The binder covers a largely nonpolar patch on phosphohistidine phosphatase SixA from Planctomycetota, formed by a strand near the C-terminus and the neighbouring helices and loops, with charged residues around its rim.

Target sequence: MQIWLVRHAVAVEPEEFDGSDAERPLTEKGIRRFKEFAEWLADETDGPDAILSSPLVRAVQTAELLSKAFGHKKKEVRQESSLGPGCTAHAILEAAASLKVERVAVVGHQPDLAINTSALLGGGEVVFDKGCVAAIELPRLAVGSGRLLWFVGPKLRGG

The starting minibinder has 64 residues: KYTVMVIVIKKGGEYYVAATDLKTGKIIKESKLSPNYSNPDKYKFKLYSNVDEEELEKIIEKYL

This is the structural model for those sequences.
Amino acid sequence: MQIWLVRHAVAVEPEEFDGSDAERPLTEKGIRRFKEFAEWLADETDGPDAILSSPLVRAVQTAELLSKAFGHKKKEVRQESSLGPGCTAHAILEAAASLKVERVAVVGHQPDLAINTSALLGGGEVVFDKGCVAAIELPRLAVGSGRLLWFVGPKLRGG
Amino acid sequence: KYTVMVIVIKKGGEYYVAATDLKTGKIIKESKLSPNYSNPDKYKFKLYSNVDEEELEKIIEKYL
């Protein structure tokens, strides 16, 4: 099974948002840059069979941009409360296992994504900037069994 | 022709340089690194577009 771990795109800063943290949205620039990156990713990859997301607005918006870029290959974005802040590697593995598909994208948050990527790979460090995607191959859905396939992001897509 | 991610990976307690096809997520080339190779603080990777197998061989040789 292949799992894509996705950090949500650039969101409005907490001090500039008058509302709950869960509702803090992507910036207009964040939307534009991630949309361009997602379109590039759709041109370069076969894409995910399913997209799961943290229920936080900024993660859902990111997942929807990803889903739109892959349009003809996708089902509706699914929100999972277990994928919100504090998400564990076990929550990711359980959500992926329940779908019985070959490739799943999971949109979430730092620092969870870096921690969980390292846990799935059995060590190492991945620096997750906003909008970055890590693709991991898991021959078995178990911590430490993973192999990093690629890591890309909006800044790495120079053209 | 490929768009590939070249990455240093850990496999069975040893380090390898691998080229992964972005389209499929399949590893198309892999070579074992020297026993002297130190564990990196971060994963090291680089994206190459529009490369053929001969170009990829030359890229991989730089790690050996």

All structures and binding outcomes here are computed predictions, not measurements.

The target strand presents R147, L148, L149, W150 and F151. Flanking it are target W40, E44 and D46, and a stretch from L121 to V126. Every substitution is made in the binder, and each design is built on and compared with the current lead, initially the starting sequence.

Y48F, in the binder's fourth strand, gives a better predicted binder. Neither tyrosine nor phenylalanine makes a lasting contact with the target, so the interface does not explain why removing the hydroxyl helps. This design becomes the current lead.

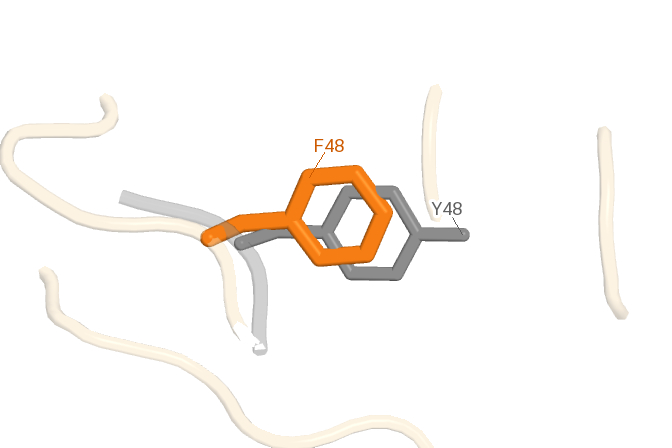
Y48F has no target residue near enough to draw; close-ups show the old side chain in gray, the new in orange and any target residues in blue. These views use one predicted model apiece and draw its polar contacts as dashes; some don't hold up in repeat predictions, and the text doesn't count them.

F45A, in the same strand, is predicted to be strongly deleterious. The phenylalanine rests against target L148 and F151, whereas the alanine design cannot be placed on the target with confidence. A methyl group probably leaves bare the nonpolar surface that the ring covers. F45 stays.

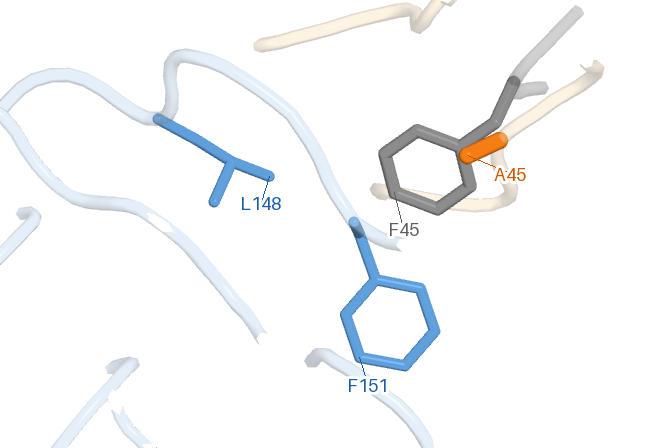
F45A beside target L148 and F151.

With Y43W, in a binder loop, the modelled interaction gets weaker. Tyrosine lies against target E125, V126 and L148, but tryptophan finds no consistent partner, and the salt bridge from binder E30 to target R147 also disappears. The larger ring may not fit this site, and the lead keeps Y43.

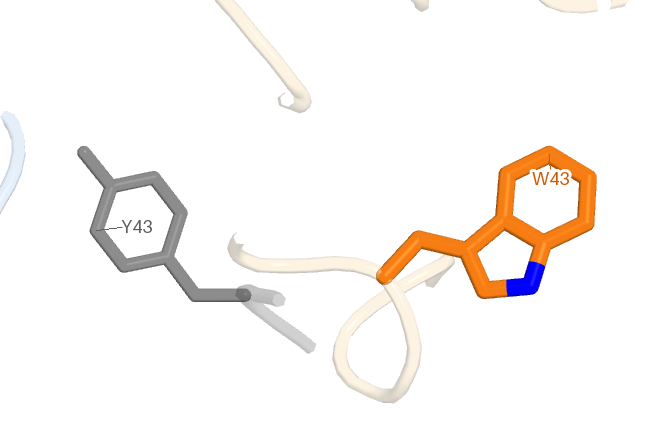
Y43W, with the old binder superimposed on the new pose and no target residue within drawing range.

L47K, in the fourth strand, ranks far worse. Leucine sits against target W40, and with lysine no reliable binding mode emerges. The likely cost is trading a branched hydrocarbon, well suited to the indole ring, for a charged side chain that prefers water. L47 is retained.

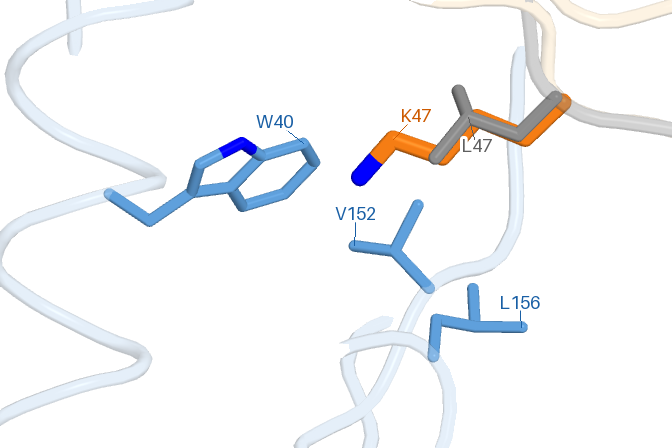
L47K overlaid on the earlier pose, with target W40, V152 and L156.

For the loop substitution G25N, the predicted effect is strongly negative. Glycine only grazes target Q2, L149 and W150, yet the asparagine design has no dependable placement. Glycine may allow a backbone turn or a close approach that a side chain disturbs. The lead is unchanged.

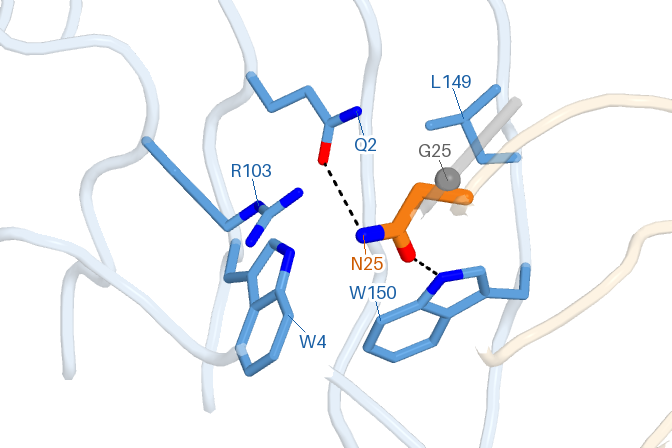
G25N among target Q2, W4, R103, L149 and W150.

A18R/K42N/S49K is predicted to be beneficial. In the second strand, where alanine makes no regular contact, R18 lies along target R147 and hydrogen bonds to the backbone of target L148, despite bringing two positive charges together. Loop residue N42 brushes target E125, where K42 has no stable contact, and position 49 in the fourth strand skims target W40 both before and after. Binder M5 loses its packing with target F151, and binder E30 its salt bridge with target R147. The arginine shows the clearest new contacts, but this design cannot separate the three effects. All three substitutions are carried forward.

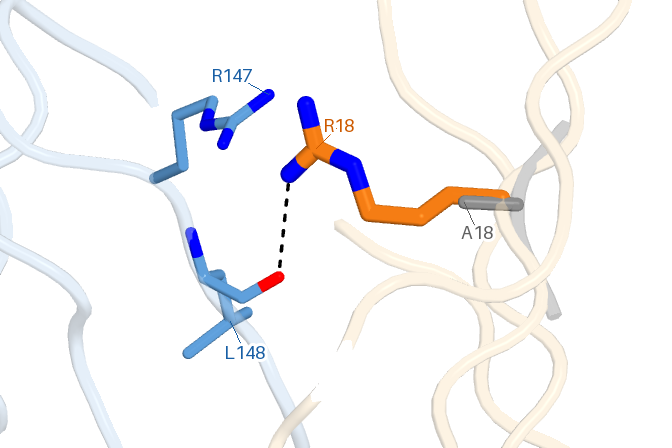
A18R with target R147 and L148.

R18I gives a much poorer predicted binder. Isoleucine still touches target R147, but its side chain cannot hydrogen bond to the backbone of target L148. Binder E30 regains its salt bridge with target R147, while binder K11 brings a positive charge near that same arginine. The result suggests that the reach and hydrogen bond of R18 outweigh its charge repulsion, and it remains in the lead.

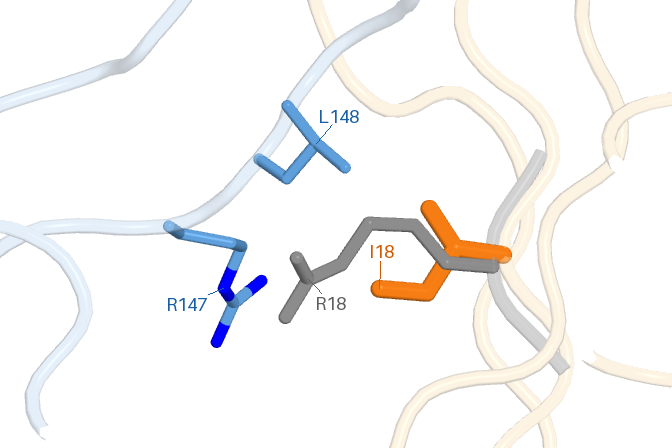
R18I with target R147 and L148.

I9F, in the first strand, ranks better. Neither side chain engages the target consistently in this comparison, so the contacts offer no explanation, though an effect on the binder's own fold is possible. F9 joins the current lead.

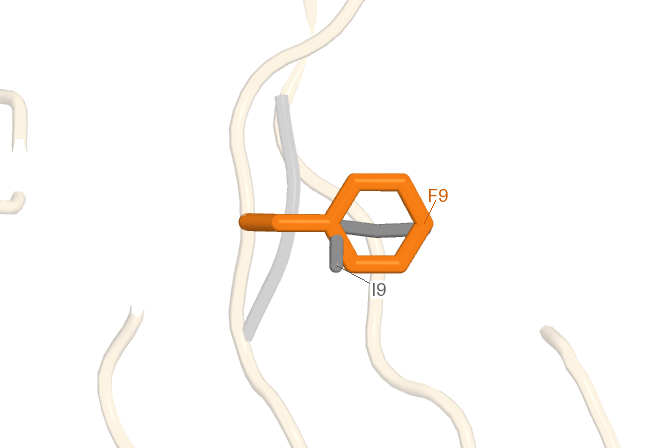
I9F, with no target residue close enough to show.

When G25N is made on this lead, the modelled interaction gets weaker. In place of glycine's glancing contacts, N25 hydrogen bonds to target Q2, T45, W150 and the D46 backbone, and leans on R103. Other contacts shift: binder L22 and K23 gain contacts with target T45, and binder K49 with target W40, but binder T3 and L22 lose their packing against target E44 and W40, respectively. Added hydrogen bonds apparently do not repay the rearrangement, and G25 stays.

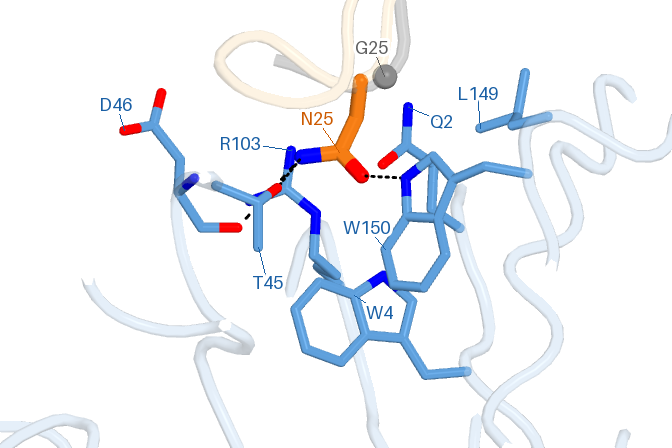
G25N with target Q2, W4, T45, D46, R103, L149 and W150.

L47D is predicted to be highly deleterious. Leucine in the current lead contacts target W40 and R157, and the aspartate design has no well-defined position on the target. An acid might seem a good partner for the arginine, but a short, strongly hydrated side chain probably cannot replace the packing against tryptophan. The substitution is dropped.

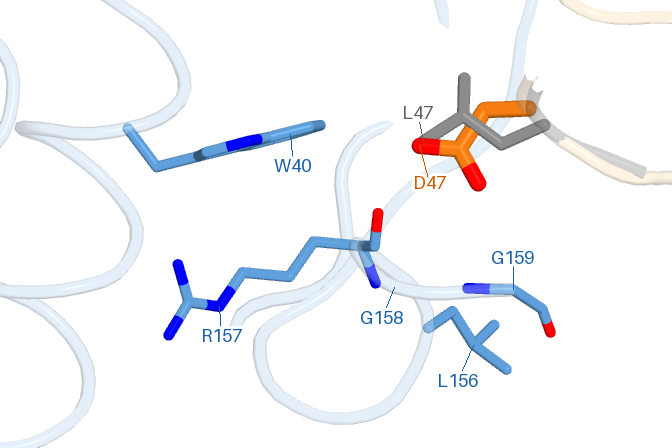
L47D overlaid on the earlier pose, with target W40 and L156 to G159.

K23L, in a binder loop, ranks far worse. Lysine forms a salt bridge with target D46, while its backbone hydrogen bonds to the backbones of target E44 and D46. With leucine the binding mode becomes uncertain. Since leucine has the same backbone groups, the charge pair may be what holds this loop in register. The lead keeps K23.

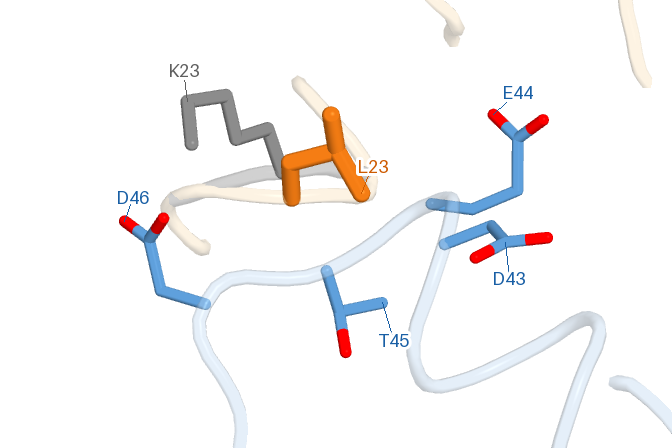
K23L overlaid on the earlier pose, with target D43, E44, T45 and D46.

Next door, L22Q has a large negative predicted effect. Leucine nestles among target W40, T45 and W150, and glutamine yields no trustworthy complex. Burying an amide between two tryptophans would plausibly strip away its water with little in return. L22 is retained.

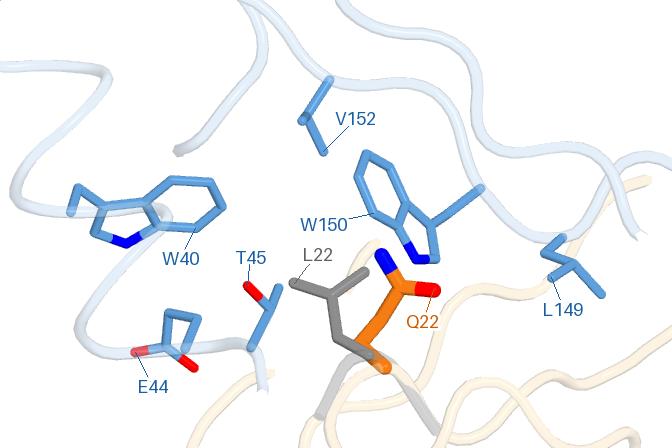
L22Q overlaid on the earlier pose, with target residues including W40, T45 and W150.

The Y43A design is a poorer predicted binder. Tyrosine spans target L121, G124, V126 and L148, and alanine maintains none of these contacts. Together with the tryptophan result, this points to a site that suits a ring of about tyrosine's size. Y43 stays.

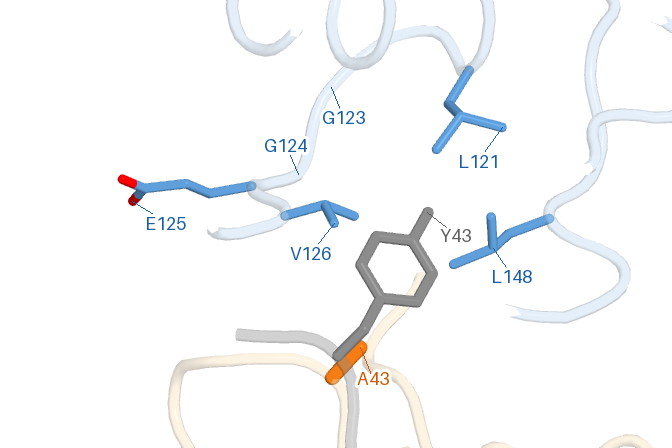
Y43A with target L121, G123 to V126, and L148.

With G25D, the modelled interaction gets much weaker. Glycine's light touch on target Q2, L149 and W150 gives way to a binder that cannot be reliably positioned. Aspartate may add the cost of a partly buried charge to that of losing glycine. The lead is unchanged.

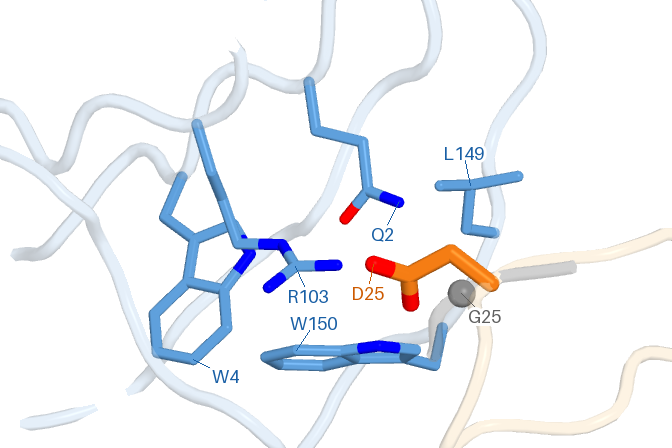
G25D overlaid on the earlier pose, with target Q2, W4, R103, L149 and W150.

L47Q ranks worse. Glutamine preserves leucine's contact with target W40 but not with R157. Elsewhere, binder Y43 gains a hydrogen bond to the target G123 backbone, and binder T3 stops packing against target E44. A neutral polar residue seems less disruptive here than either charge, but leucine is still preferred and is kept.

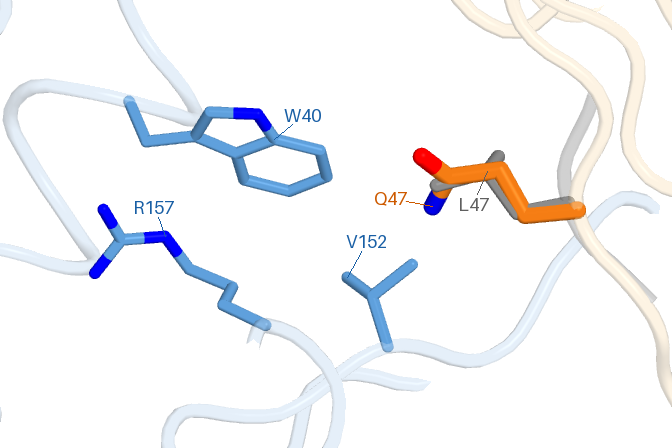
L47Q with target W40, V152 and R157.

N42Y is predicted to be neutral. Asparagine rests against target E125 in the current lead, tyrosine only brushes it, and the packing of binder T3 against target E44 is lost. The ring appears to add nothing useful, so N42 remains.

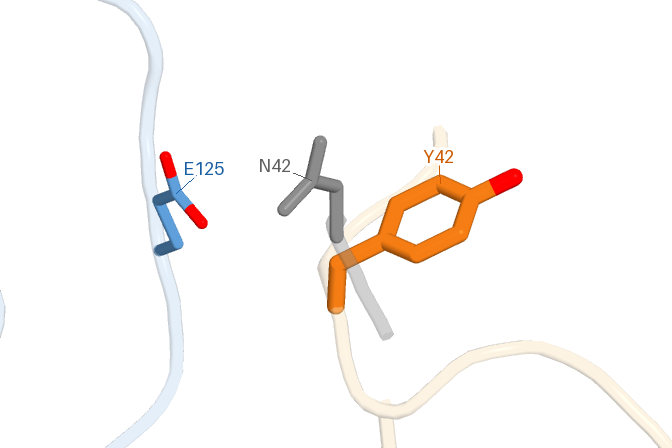
N42Y beside target E125.

For G25Q, the predicted effect is negative. Where glycine makes only faint contact, glutamine hydrogen bonds to target W4 and W150 and presses against T45 and W150. Binder Y43, F45 and K49 also gain contacts. However, the loop loses backbone hydrogen bonds from binder K23 to target D46 and from binder T24 to target Q2 and R103. A side chain here probably displaces its neighbours, and the substitution is not kept.

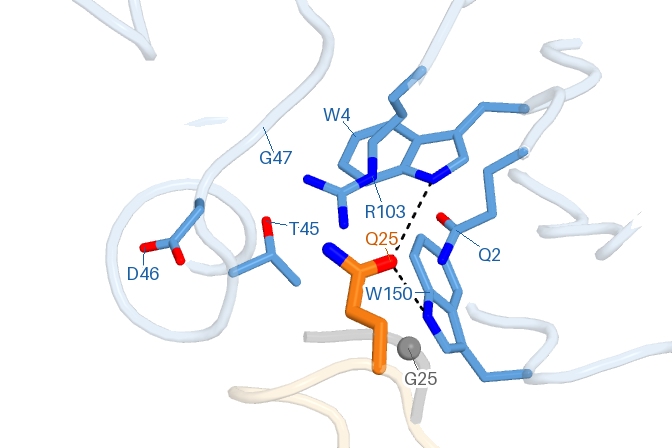
G25Q with target Q2, W4, T45, D46, G47, R103 and W150.

The best design overall carries I9F/A18R/K42N/Y48F/S49K. It is a far better predicted binder than the start, and its interface is modelled with confidence.

Its sequence: KYTVMVIVFKKGGEYYVRATDLKTGKIIKESKLSPNYSNPDNYKFKLFKNVDEEELEKIIEKYL

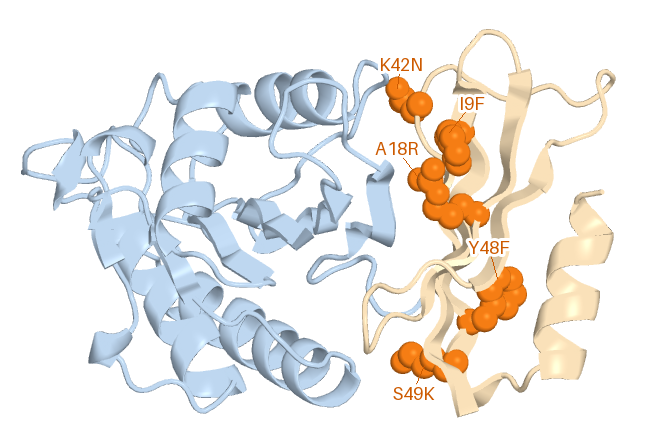
The final complex, with the target in pale blue, the binder in pale orange and side chains that differ from the start as orange spheres.

Against this target, the predictions favor well-fitted hydrophobic side chains over the nonpolar patch: binder L22 between target W40 and W150, binder F45 on target L148 and F151, binder L47 on target W40, and binder Y43 against target L121, V126 and L148. Among polar residues, they favor binder K23 paired with target D46, and binder R18 reaching the target L148 backbone. Position 25 does best as glycine, probably because it preserves the loop's fit. Phenylalanines at binder positions 9 and 48 help for reasons the contacts do not reveal, while position 42 accepts asparagine or tyrosine.

The predictions disfavor polar replacements for the leucines at 22 and 47, aliphatic replacements for R18 or K23, alanine at 43 or 45, and tryptophan at 43. They also disfavor every side chain tried at 25, even those that add hydrogen bonds.